Mutations in a minibinder against glutamyl-tRNA amidotransferase

A phenylalanine is the only aromatic residue in this mostly helical site on glutamyl-tRNA amidotransferase from Candidatus Falkowbacteria, where it lies among alanines, leucines and many charged side chains.

The target sequence, possibly one domain of the protein: MTTKQQILDDFIKAYKEKNEIKKRTLESIKSEILVFEKQKEGNEACPEKLAEILKSMAKKRREAIEAFEAAGRTELAQREKEELAIIKSYLPEQLSAAQVREAVERIVSENGFGKADFGKAMGAVMAELNGQAEGTLVAGVLKELLAA

The starting design, a 71-residue minibinder: SGEEESPDEYLRDLRRREREFERRVRDLKRRLRRGEDPERLIDEAEEAFEQFGTEDTRSLFAKLLLAILAQ

Structure prediction before any mutation:
Amino acid sequence: MTTKQQILDDFIKAYKEKNEIKKRTLESIKSEILVFEKQKEGNEACPEKLAEILKSMAKKRREAIEAFEAAGRTELAQREKEELAIIKSYLPEQLSAAQVREAVERIVSENGFGKADFGKAMGAVMAELNGQAEGTLVAGVLKELLAA
Amino acid sequence: SGEEESPDEYLRDLRRREREFERRVRDLKRRLRRGEDPERLIDEAEEAFEQFGTEDTRSLFAKLLLAILAQ
Repeated sequence: MTTKQQILDDFIKAYKEKNEIKKRTLESIKSEILVFEKQKEGNEACPEKLAEILKSMAKKRREAIEAFEAAGRTELAQREKEELAIIKSYLPEQLSAAQVREAVERIVSENGFGKADFGKAMGAVMAELNGQAEGTLVAGVLKELLAA
Repeated sequence: SGEEESPDEYLRDLRRREREFERRVRDLKRRLRRGEDPERLIDEAEEAFEQFGTEDTRSLFAKLLLAILAQ
């Protein structure tokens, strides 16, 4: 998992290499770490919390891409895509929605989970996927599958 | 100067920019309801975000653009 120190080291590296997109993206990550750590005394961006911050930032980039493309603002959408790629490089490889669905279907089938087993099924899927999927995505797929 | 900000100065600047962007969004939404030209409103929204946008207001900006396009 990515540490705060790795972010700080990579920022310095991007700065020295004059990699403007990466420097700006890492600067935004540093800013969000600072905001979190200043919200409450004792807050520390441990690797787990940093992953949560990065996932939130990635979600915001996907929302912006959708809006910019709908507005016909292709160049702005491309900038957001470049930032998103950098943010994702600091997260575990994320499964696509199709890959998550396939995994959920397999795990439910293998264990014989039914409608009454939502919590057990959720726990089993999240343990197997090990941070490679958002809990909200898994929960949504699982609800659809078990409601059928 | 523009070389180095203290963490507290940086955070104060972020909050000031967020308040200004939120104010601009409220004005743009009001003008949208009054029937102003959507293309003009999109351009102004983009300029406002370029100048005042922050990580915490990025979702607000995206929602504003989608709302203007829905007209």

All structures and outcomes here are computed, and none has been confirmed by experiment. Helix 1 of the binder lies against target L34, V35 and K38, helix 2 meets target R73 and L76, and helix 3 follows the target from M57 to A71. Each variant is compared with the parent, meaning the best design so far.

R58E, in binder helix 3, is predicted to bind far worse. The parent's arginine rests against target K60 and R61 and, despite the like charge of R61, forms a salt bridge with target E80. The variant cannot be placed reliably on the target, so repulsion between the new glutamate and E80 is only an inference.

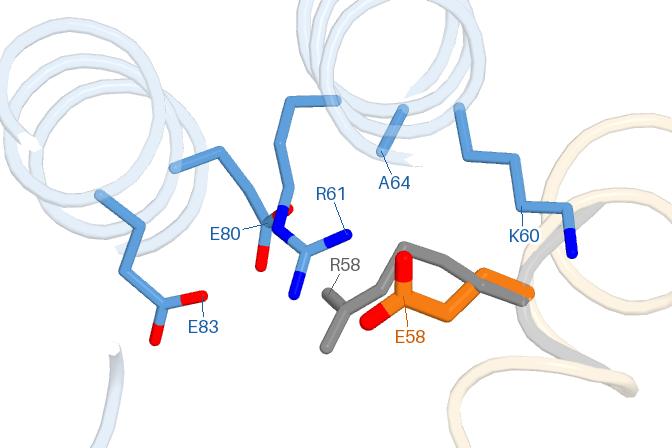
R58E overlaid on the parent's pose, with the old side chain in gray, the new one in orange and target K60, R61, A64, E80 and E83 in blue. Dashes in these pictures mark polar contacts in a single prediction; the text counts only contacts that most of the models share.

F61E, a turn further along helix 3, is expected to reduce affinity. Binder F61 lies against target F68, whereas the glutamate variant has no dependable modelled pose. A charged carboxylate is probably a poor partner for that nonpolar ring.

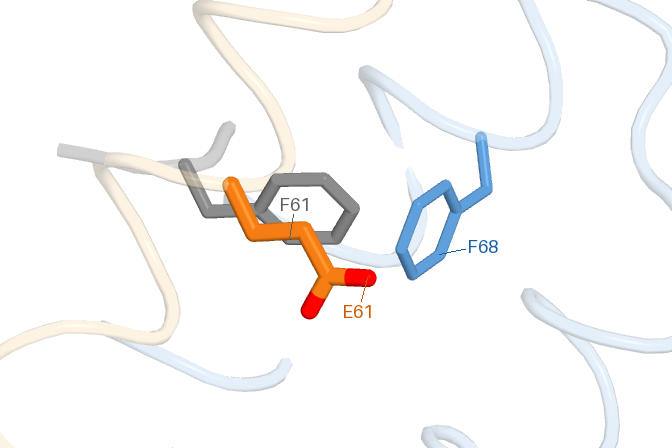
F61E beside target F68.

With D56A in helix 3, the design is predicted to bind far better. The aspartate forms a salt bridge with target K60 but also sits close to the negative charge of target E32, while alanine only grazes K60. Relief from repulsion seems to outweigh the lost ion pair. This variant becomes the parent.

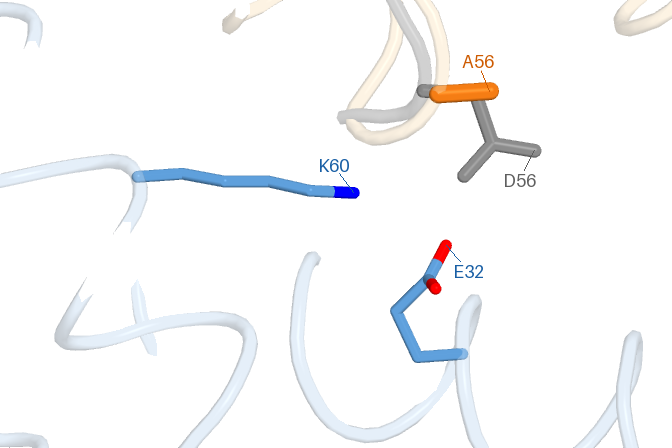
D56A with target E32 and K60.

L11W in helix 1 and L69I in helix 3 are together expected to reduce affinity sharply. Tryptophan keeps the leucine's contacts with target L34, V35 and K38, and isoleucine still meets target A70 and A71. Binder P7 loses touch with target L34, but the contacts do little to explain so large a drop, and neither mutation can be blamed alone.

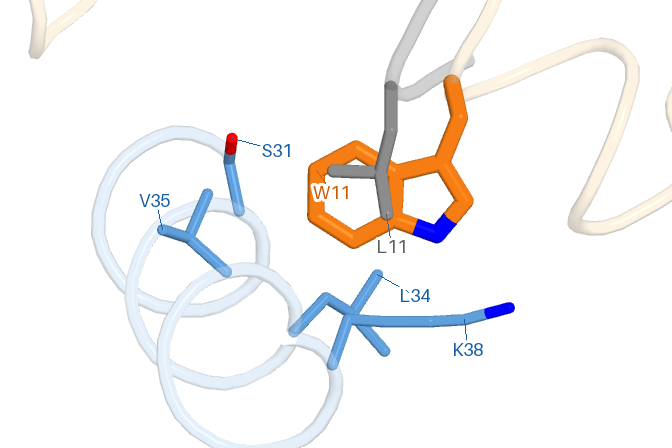
L11W among target S31, L34, V35 and K38.

F61Y is predicted to bind much worse. Tyrosine adds only a hydroxyl, yet the contact with target F68 disappears. Binder P7 also leaves target L34, and binder D43 and E46 lose contacts with target R73; new salt bridges to target R24, K38 and E83 do not compensate. Taken with F61E, this suggests that position 61 tolerates polar groups poorly.

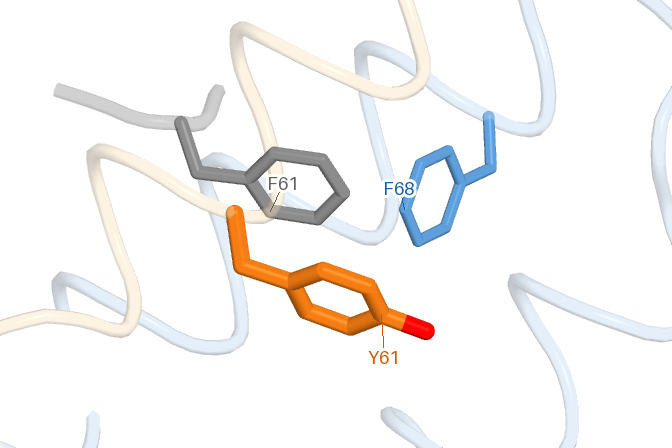
F61Y next to target F68.

The single mutation L11Q is expected to reduce affinity greatly. Leucine spans target L34, V35 and K38, but glutamine retains only K38. A polar amide presumably covers this hydrophobic patch badly, and a salt bridge gained between binder R58 and target E83 does not offset the loss.

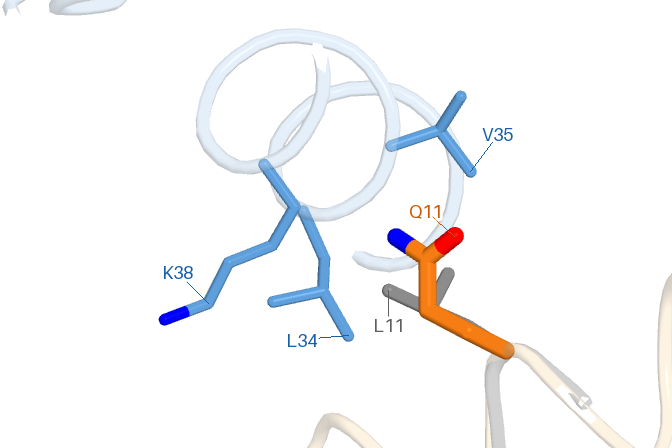
L11Q facing target L34, V35 and K38.

D8Q, in helix 1, leaves predicted affinity about the same. In the parent the aspartate only brushes target K38, and glutamine finds no lasting partner, so little appears to be at stake. The parent still carries D56A alone.

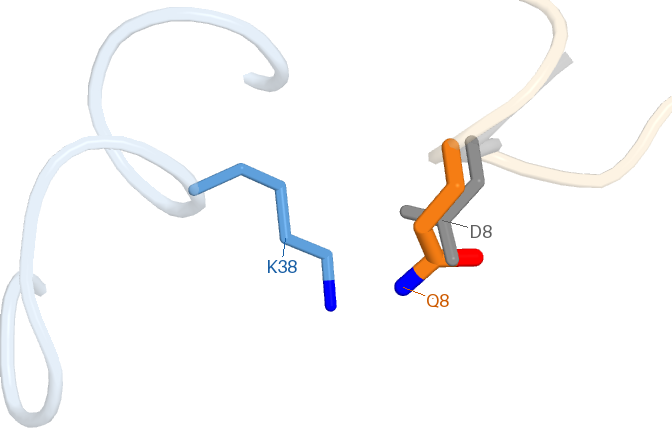
D8Q near target K38.

Pairing D8H with L69A is expected to enhance affinity. Histidine makes no stable target contact, and alanine keeps target A70 while giving up A71. Elsewhere, binder I42 settles against target A71 and R73, and binder L66 reaches target E66. A smaller residue at 69 may let its neighbours approach, although the two effects are not separated. Both mutations join D56A in the parent.

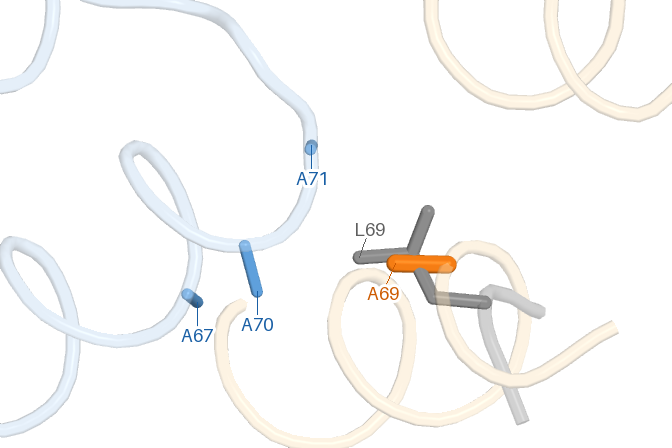
L69A opposite target A67, A70 and A71.

The helix 1 variant L14S is predicted to bind worse. Leucine makes only glancing contact with target S31 and V35, serine makes none that persists, and binder L11 slips off target L34. L14 may therefore matter as a support for the neighbouring hydrophobic contacts.

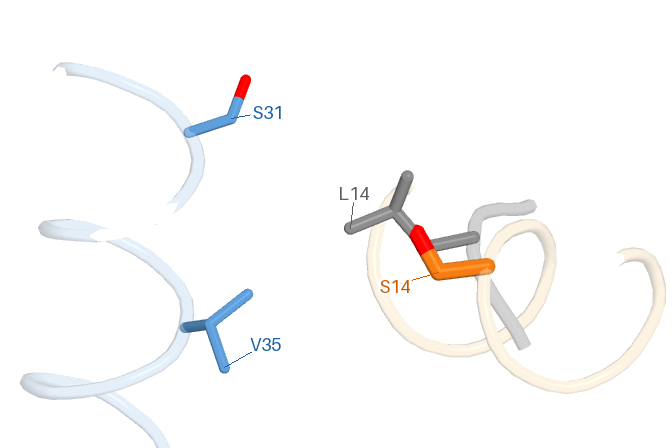
L14S with target S31 and V35.

A56K makes no appreciable difference to predicted binding. Lysine, like alanine, merely skims target K60. This fits the idea that the earlier gain comes from removing a negative charge, with no special need for a small side chain. The parent keeps alanine.

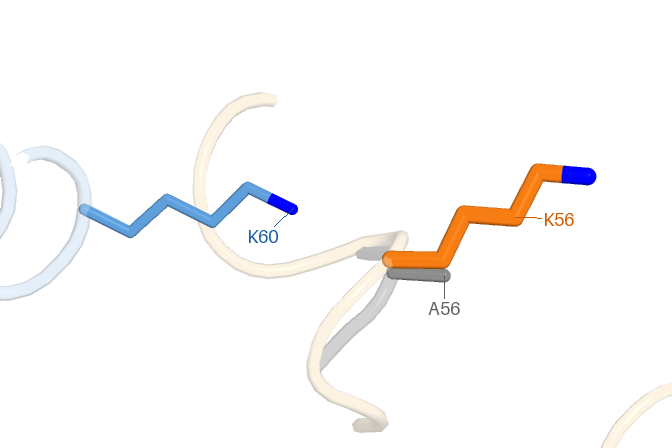
A56K beside target K60.

R58W is expected to reduce affinity. Tryptophan lies against target K60, R61, A64 and E80 but cannot form the arginine's salt bridge. Binder E46 parts from target R73 and binder L11 from target L34, although salt bridges appear to target R24 and K60. Broader packing apparently cannot replace the positive charge.

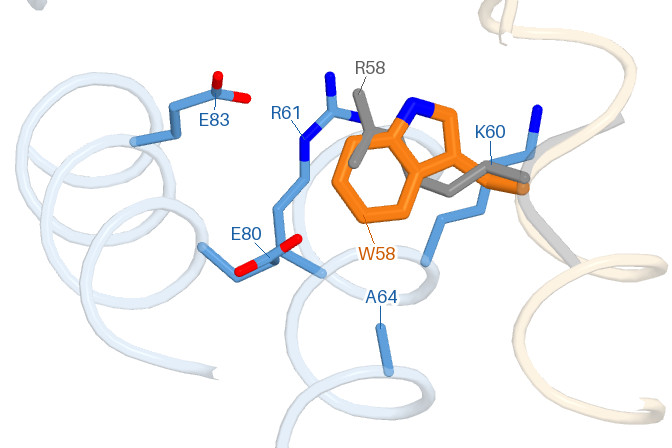
R58W among target K60, R61, A64, E80 and E83.

In helix 2, I42Q gives a variant predicted to bind worse. The isoleucine's packing against target A71 and R73 is exchanged for a hydrogen bond to the A71 backbone, and binder E39 and E46 also lose contacts with R73. A nonpolar residue here may help hold that arginine against the helix.

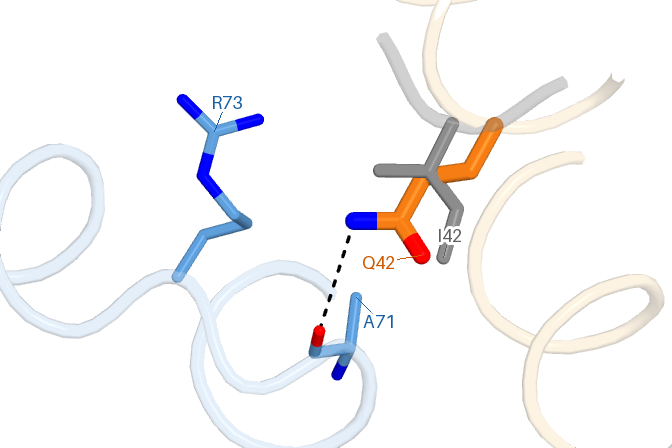
I42Q with target A71 and R73.

R58D is expected to reduce affinity severely. As with glutamate, no trustworthy pose emerges to compare with the arginine's contacts. Both acids fare worse against their parents than neutral tryptophan does, which suggests that this position responds to the negative charge around target E80.

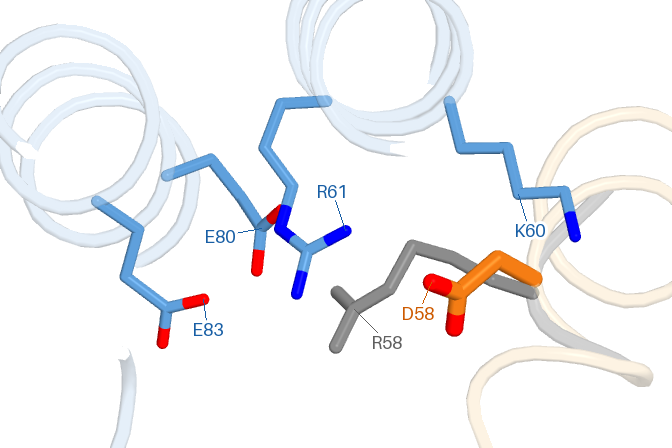
R58D overlaid on the parent's pose, with target K60, R61, E80 and E83.

E46I, in helix 2, is predicted to bind better. Glutamate touches target R73 and L76 and forms a salt bridge with R73. Isoleucine gives up the bridge, keeps both packing partners and adds target F68. Covering this hydrophobic surface is probably worth more than the ion pair, especially with binder E39 and D43 available to pair with R73. E46I is carried into the parent.

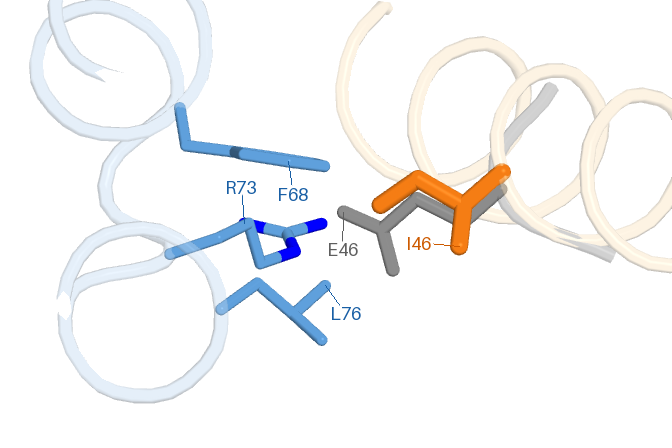
E46I against target F68, R73 and L76.

Combining E55D and L66R in helix 3 leaves expected affinity essentially unchanged. Aspartate keeps the salt bridge to target R61 and adds one to K60, but its charge lies close to target E32. Arginine holds target A67 and loses E66, while binder R58 picks up target A64. Gains and losses may cancel, and neither mutation is kept.

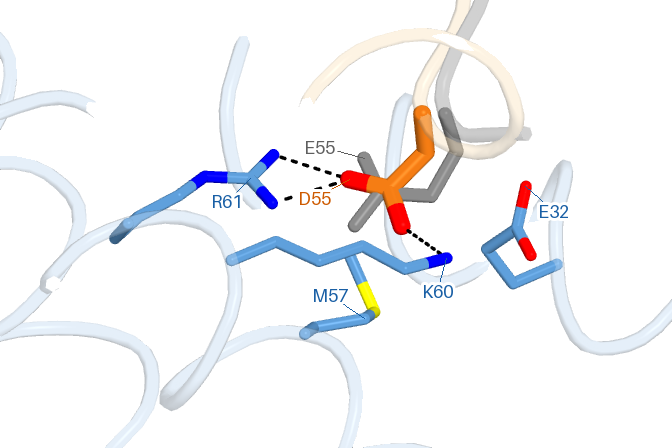
E55D with target E32, M57, K60 and R61.

P7E in helix 1 with S59G in helix 3 is predicted to bind about as well as the parent. Glutamate preserves the proline's contact with target L34 and turns its packing against K38 into a salt bridge. Glycine loses the serine's hydrogen bond to target E63. The effects could be small or could offset each other, and the parent stands.

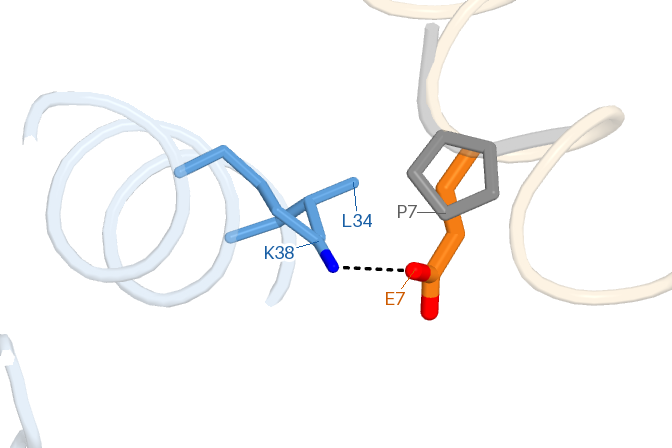
P7E beside target L34 and K38.

Predicted binding also holds level with Y10R in helix 1. Tyrosine touches target S31 and L34 and forms a hydrogen bond with S31, whereas arginine retains only L34. That hydrogen bond seems dispensable, though tyrosine stays in the parent.

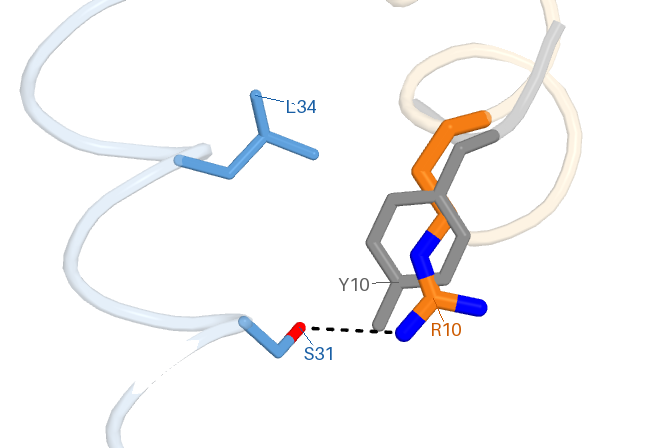
Y10R near target S31 and L34.

I46V in helix 2 together with L65K in helix 3 is expected to reduce affinity by a wide margin. Valine loses target F68, R73 and L76 and just reaches R79. Lysine stays on target F68, leaves A67 and pairs with E80. The binder shifts, taking its I42 and D43 away from target R73. Either the shorter side chain or the new charge could unsettle the packing around F68.

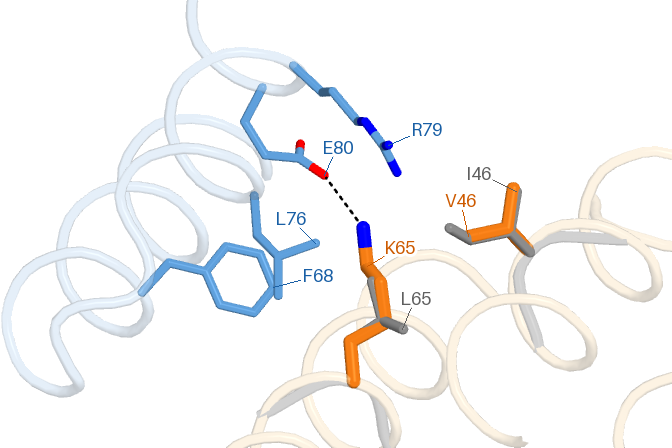
L65K and I46V with target F68, L76, R79 and E80, the parent overlaid on the variant's pose.

The best design overall carries D8H, E46I, D56A and L69A, and is predicted to bind far better than the start.

Its sequence: SGEEESPHEYLRDLRRREREFERRVRDLKRRLRRGEDPERLIDEAIEAFEQFGTEATRSLFAKLLLAIAAQ

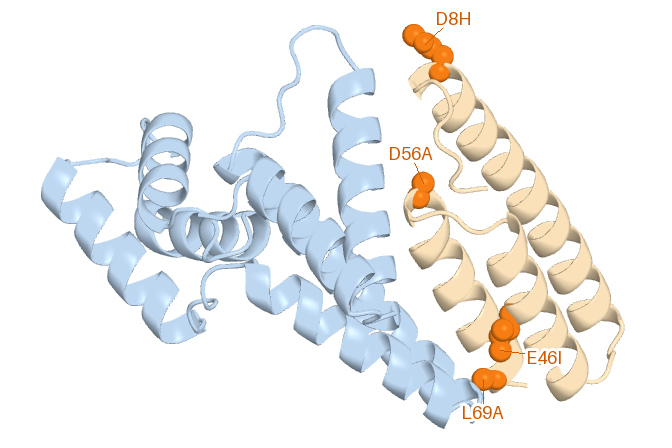
The final complex, with the target in pale blue, the binder in pale orange and side chains that differ from the start as orange spheres.

The predictions favor a binder that covers target F68 and its surroundings with nonpolar side chains: I46, F61 and L65 on the ring, and I42 against target A71 and R73. Alanine suits binder position 69, at least alongside D8H. At the patch around target V35, they favor leucine at binder position 11, backed by L14. Between these patches, binder position 58 does best as arginine, paired with target E80 and E83, while an acid at 55 pairs with target R61.

Binder position 56 accepts alanine or lysine, and positions 8 and 10 also show some freedom. The changes to avoid, by these predictions, are aspartate at 56, an acid or tryptophan at 58, and polar replacements at 11, 14, 42 or 61, even one as modest as tyrosine for phenylalanine. L11W with L69I and I46V with L65K are both disfavored as pairs.